# Editing a minibinder against a carboxypeptidase regulatory-like domain

The surface covered by this binder was a stretch of β-strands and adjoining loops on a carboxypeptidase regulatory-like domain-containing protein from a Gemmatimonadota bacterium. The binder, 82 residues long, lay against it mainly through two helices.

Target sequence: MSSCRLSGVVRDPSGSPVRSALVVLLPTGVGTVTGVGGEFALHLPPGRFRLQVQAAGYKWEESEELHLSRGAVVRQEIVLTPRHPAANLRPWRERLGPRASLR

Starting binder: MIPFERFVDQVIKGSKAALEVDRGIMAAVRGDREEVEEQLEELRKTKAFLENPAKLVEDEKQREELLQLAREYGELIDEYAQ

Computed backbone of the complex, before any changes:
Amino acid sequence: MSSCRLSGVVRDPSGSPVRSALVVLLPTGVGTVTGVGGEFALHLPPGRFRLQVQAAGYKWEESEELHLSRGAVVRQEIVLTPRHPAANLRPWRERLGPRASLR
Amino acid sequence: MIPFERFVDQVIKGSKAALEVDRGIMAAVRGDREEVEEQLEELRKTKAFLENPAKLVEDEKQREELLQLAREYGELIDEYAQ
């Protein structure tokens, strides 16, 4: 009764984790969300799948087709690119106290 | 893996947050027609995503929330598509 294990992490281009991202398993349309470290994990039957990853302010990312054989253990690293610099301005300004030291 | 109903709640919550970010993006790029068109394509993808799973959601309240968000994305698209 082998199933497959698919796990990974979602990061931005700087390497910081993207938490609460939607990781949608296609074609099924179900999925999970990333944790505080950007991590996710899925247990699924053998088959062909794609991951679609979404997060507020980021371009959608879709993986290549994954062909999972029985008992496969696969890890994916997904990088989400911001759609526009404005999508990140609010958090950066409020959290970047060190930039204030250049005043 | 999380239960489907809980996953749908996360989709709704995430899409509400995304809508506010998207409003800000559209306002920021409004003076650049090429960038507006690129962002409109992303909004159309989001709208379609919200409408597609709504067909499979049995909980009427969750289904209506997804469709409401899709309508709000449609309004945002219409605002900038001229």
């Amino acid at each position: 009764m082998s199933s497959c294990r698919l796990s990974g992490v979602v990061r931005d281009p700087s390497g910081s984790p993207v938490r609460s991202a939607l990781v949608v398993l296609l074609p099924t349309g179900v999925g999970t969300v990333t944790g505080v470290g950007g991590e996710f994990a899925l247990h699924l039957p053998p088959g062909r799948f794609r991951l679609q990853v979404q997060a507020a302010g980021y371009k959608w990312e879709e993986s290549e087709e994954l062909h999972l054989s029985r008992g496969a253990v696969v890890r994916q690293e997904i990088v989400l690119t911001p759609r526009h610099p404005a999508a990140n301005l609010r958090p950066w300004r409020e959290r970047l106290g060190p930039r204030a030291s250049l005043r | 893996m999380i239960p489907f109903e809980r996953f749908v709640d996360q989709v709704i919550k995430g899409s509400k947050a995304a809508l506010e970010v998207d409003r800000g993006i559209m306002a920021a790029v409004r003076g650049d027609r090429e960038e507006v068109e690129e962002q409109l394509e992303e909004l159309r993808k989001t709208k379609a995503f919200l409408e597609n799973p709504a067909k499979l959601v049995e909980d009427e309240k969750q289904r209506e929330e997804l469709l409401q968000l899709a309508r709000e994305y449609g309004e945002l698209i219409d605002e900038y598509a001229q």

All structures and outcomes described here came from computation rather than experiment. Each variant was made by editing the template, the best binder up to that point, and was compared with it.

## 1. A28I and T46F

Against the template, the A28I/T46F variant lost on predicted affinity. In the binder's first helix, Ile28 only grazed the target's His84, as alanine had. In the second, Phe46 packed against the target's Gln54 and Trp60, where threonine had merely brushed Trp60. The added contact did not pay off, although either edit could have caused the loss.

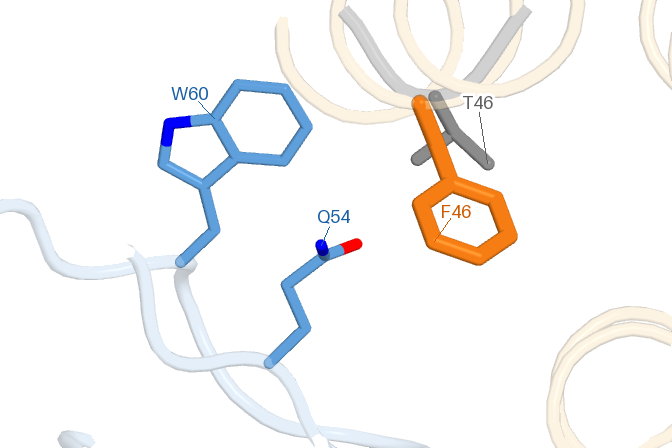
T46F beside the target's Gln54 and Trp60, with the old side chain gray, the new one orange and target residues blue. Here and below, any dashes link polar atoms that lie close in one sampled model; only those that persist from model to model count as bonds in the text.

## 2. L43K

The L43K variant was predicted to be a far weaker binder than the template. Leu43, in the second helix, had scarcely reached the target's Arg83, and with lysine no reliable bound arrangement emerged. A positive charge near arginine may have been unwelcome, or leucine may have supported the binder's own fold.

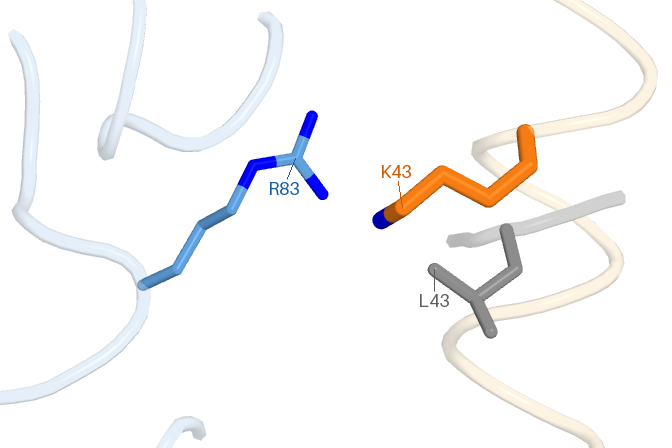
L43K with the target's Arg83.

## 3. V21I

V21I made for essentially unchanged predicted binding. Val21, in the first helix, had rested on the target's Ala56 and Ala87, whereas isoleucine kept only Ala56. The position apparently accepted either branched hydrophobic side chain.

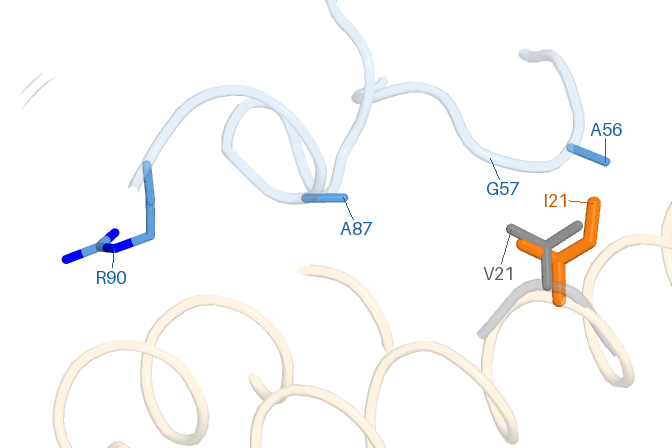
V21I near the target's Ala56 and Ala87.

## 4. Q39N and E42D

The computed effect of Q39N with E42D was detrimental. Both edits shortened second-helix side chains facing the target's Arg83. Gln39 had hydrogen-bonded to that residue's side chain and backbone, but asparagine lost the backbone bond. Asp42 retained glutamate's packing on Arg83 and added a salt bridge to it, along with contact with the target's Trp60. Even with a new charge pair, the shorter combination fell behind.

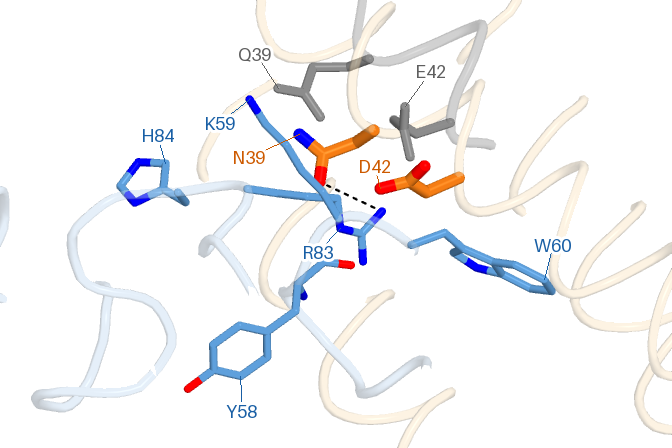
Q39N and E42D near the target's Trp60, Arg83 and His84.

## 5. F4I

With F4I, predicted binding held steady. Isoleucine lay against the target's Val30 just as phenylalanine had, so this site at the start of the first helix did not seem to need an aromatic ring.

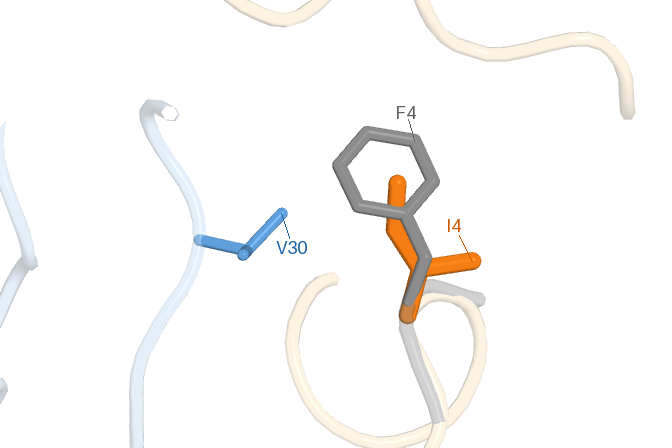
F4I beside the target's Val30.

## 6. F7I

Swapping in F7I left the binder far weaker in the prediction. Phe7, one helical turn further along, had spread across the target's Val30, Gly31 and Thr32, and the isoleucine variant could not be placed on the target with confidence. Glycine leaves a strand's backbone exposed, and a flat ring probably covered that patch in a way a branched side chain could not.

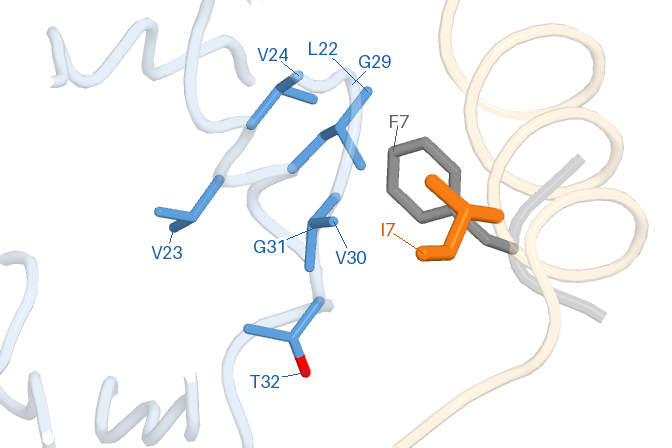
F7I over the target's Val30, Gly31 and Thr32.

## 7. F4N

The F4N variant tied with the template on predicted affinity. Asparagine gave up the packing on the target's Val30, but the binder's Met1 took up contact there, and its Glu42 gained a hydrogen bond to the backbone of the target's Trp60. Together with F4I, this suggested that little depended on the side chain at position 4.

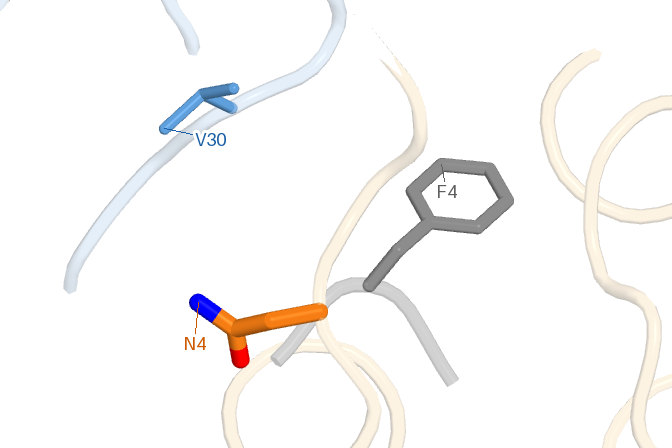
F4N beside the target's Val30.

## 8. G14H

The G14H variant was predicted to be a stronger binder than the template. Gly14, in the first helix, had made no lasting contact. Histidine packed against the target's Leu22 and Ala55 and hydrogen-bonded to the backbone of its Ser20. A ring with polar nitrogens plausibly suited this vacant site, which offered both nonpolar surface and bonding partners. G14H was carried forward.

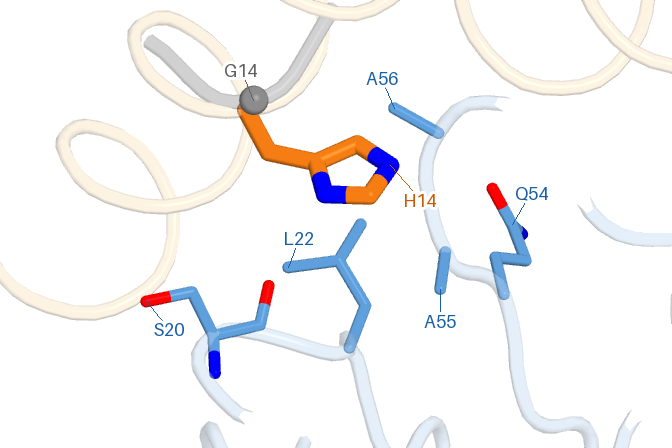
G14H among the target's Ser20, Leu22, Gln54 and Ala55.

## 9. T46A

T46A made for a better binder in the model. Alanine, like threonine, only skimmed the target's Trp60, so the contacts did not explain the gain. Alanine favors helices more than threonine does, and its small size may have helped the second helix settle, a reading compatible with the earlier loss involving Phe46. T46A joined the template.

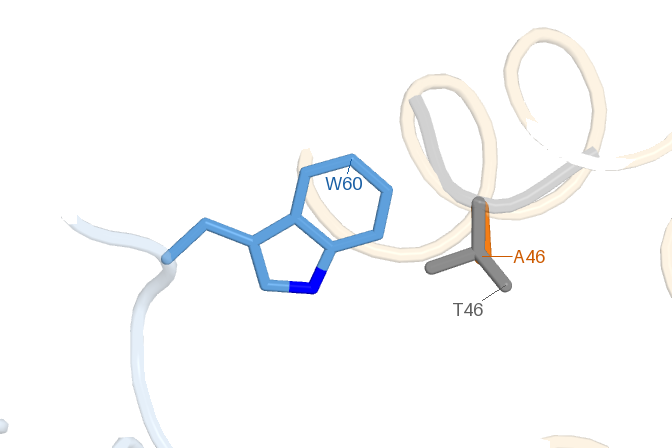
T46A beside the target's Trp60.

## 10. Q39S and E42G

The modelled effect of Q39S with E42G was unfavorable. Ser39 hardly reached the target's Arg83 and lacked glutamine's hydrogen bonds, while Gly42 lost glutamate's packing on that residue. The target's His84 also exchanged the binder's Glu35 for Ile25 as a partner. Weaker engagement of Arg83 was a likely cause, though glycine could also have loosened the helix.

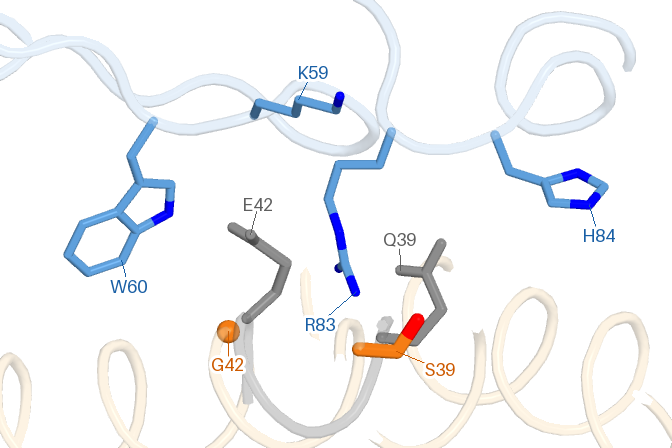
Q39S and E42G near the target's Trp60, Arg83 and His84.

## 11. A27E

Predicted binding stayed about level with A27E. Neither alanine nor glutamate at this first-helix position held a contact with the target, so the new charge had no steady partner. The binder's Glu35 slipped off the target's His84 without evident cost.

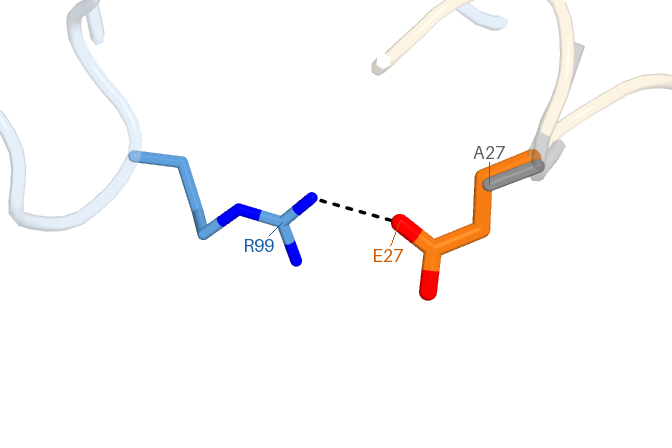
A27E with the target's Arg99.

## 12. Q10A

Swapping in Q10A left an equally good binder by prediction. Gln10, in the first helix, had packed on the target's Val33, whereas alanine only brushed Val33 and Leu22. Elsewhere, the binder's Glu35 switched from packing on the target's His84 to hydrogen bonding with it. Glutamine appeared dispensable, but the template stayed as it was.

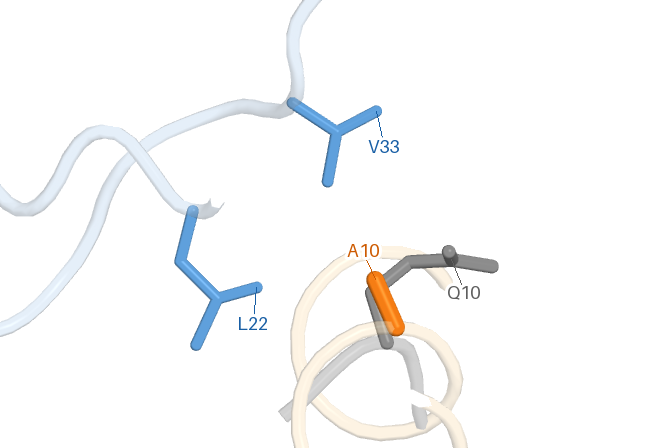
Q10A near the target's Leu22 and Val33.

## 13. Q10A and P53Y

Against the template, the Q10A/P53Y variant won on predicted affinity. Ala10 again made only glancing contact. Pro53, in the second helix, had not engaged the target, but tyrosine lay against the target's Gly29 and hydrogen-bonded to its backbone. The binder's Phe7 also extended onto the target's Leu22 and Val24, and Ala46 packed on the target's Trp60 as Lys45 left it.

Because Q10A alone had been neutral, the gain most likely came from P53Y, whose ring and hydroxyl suited an exposed piece of backbone. Both edits were carried forward.

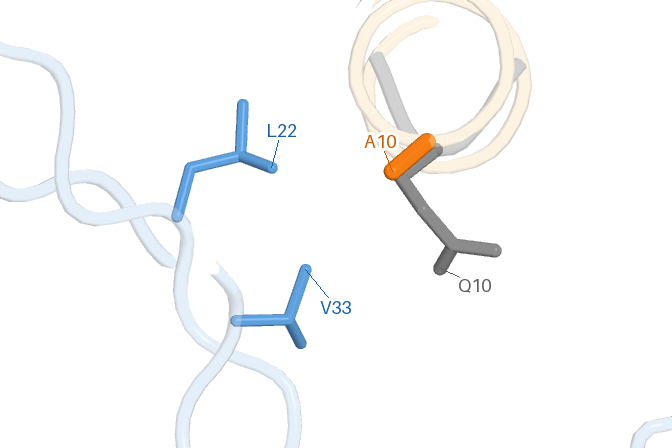
Q10A, one edit of this pair, near the target's Leu22 and Val33.

## 14. A18V and Q39S

The A18V/Q39S variant was predicted to bind more weakly than the template. Val18, in the first helix, rested on the target's Ala56 as alanine had. Ser39 lost glutamine's hydrogen bond to the target's Arg83, although the binder's Ile25 gained contact there. The binder's His14 also lost a hydrogen bond it had by then formed with the target's Gln54. Every variant that shortened Gln39 had fallen behind, but always with a second edit, so its importance remained an inference.

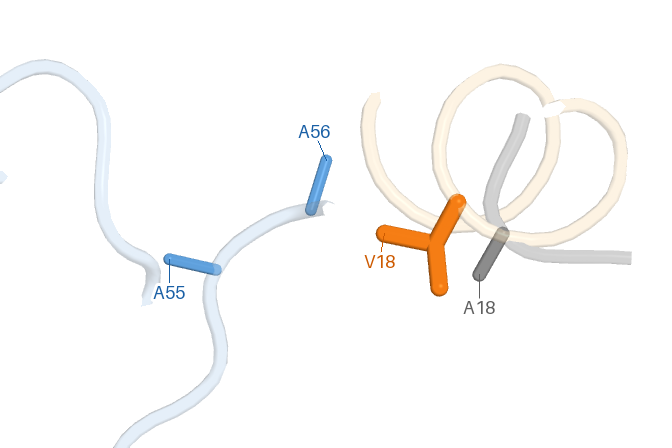
A18V near the target's Ala55 and Ala56.

## 15. K13R

K13R made for no real change in expected binding. Neither lysine nor arginine at this first-helix position engaged the target steadily, and the charge was conserved. The binder's Met1 regained contact with the target's Leu42, to no apparent benefit.

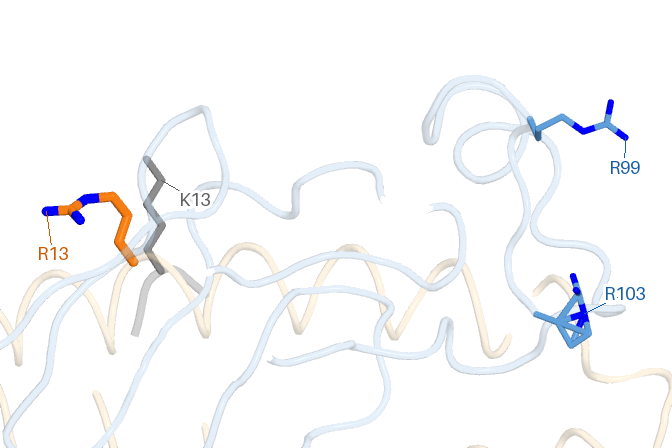
K13R with the target's Arg99 and Arg103.

## 16. A17S and A18Y

The computed effect of A17S with A18Y was neutral. Position 17 stayed clear of the target. Where Ala18 had met only the target's Ala56, tyrosine also covered Leu22, Gln54, Ala55 and Trp60 and hydrogen-bonded to the Gln54 backbone. However, the binder's His14 left the target's Gln54 and Ala55 for Ser20. The rings seemed to compete for one patch, which may explain why the extra contact brought no gain.

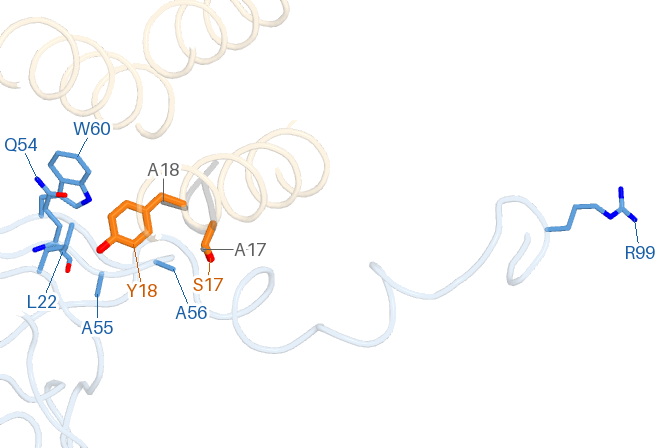
A17S and A18Y near the target's Leu22, Gln54, Ala55, Ala56 and Trp60.

## 17. H14W and L56Q

With H14W and L56Q, predicted binding worsened greatly. Trp14 kept histidine's packing on the target's Leu22, Gln54 and Ala55, reached Trp92, and hydrogen-bonded to the Ser20 backbone instead of Gln54. The binder's Ala18 lost the target's Ala56, while its Lys45 regained the target's Trp60. In the second helix, Gln56 grazed the target's Pro27, Thr28 and Gly29 as leucine had. The bulkier ring may have displaced the first helix, or losing leucine may have unsettled the fold; the pair could not distinguish these causes.

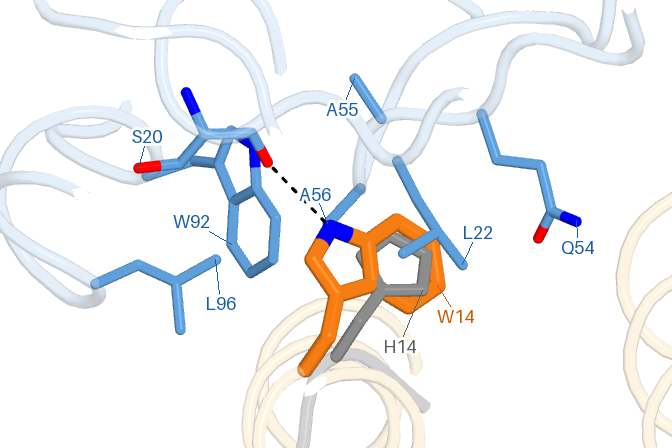
H14W among the target's Ser20, Leu22, Gln54, Ala55 and Trp92.

## The resulting binder

The best design was variant 13, carrying Q10A, G14H, T46A and P53Y. It was predicted to bind far better than the starting binder, with a confidently modelled interface.

Final binder: MIPFERFVDAVIKHSKAALEVDRGIMAAVRGDREEVEEQLEELRKAKAFLENYAKLVEDEKQREELLQLAREYGELIDEYAQ

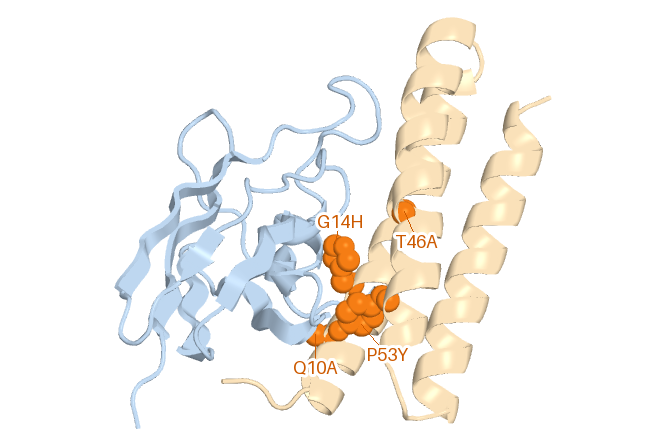
The final complex, with the target pale blue, the binder pale orange and side chains that differ from the start shown as orange spheres.

## What the predictions favored

The predictions favored aromatic rings laid over the target's exposed strands and backbone. The binder's Phe7 covered the target's Val30 to Thr32, and its Tyr53 added packing and a hydrogen bond at the target's Gly29. Binder position 14 suited histidine, a modest polar ring, against the target's Leu22, Gln54 and Ala55. The binder's Phe49 also lay on the target's Val24, Gln52, Gln54 and Trp60, though it was never varied.

Beside the target's Trp60, a small alanine was preferred at binder position 46. Around the target's Arg83, the results supported keeping the binder's long polar Gln39 and Glu42, alongside the untested salt bridge from its Asp22. Binder positions 4, 10, 13, 21 and 27 tolerated the replacements tried.

The clearest edits to avoid were isoleucine at position 7 and lysine at position 43, followed by the combination of Trp14 and Gln56, whose large predicted loss could not be assigned to either. Bulk alone was a poor guide: the added rings that were favored occupied sites where the binder had previously made no steady contact.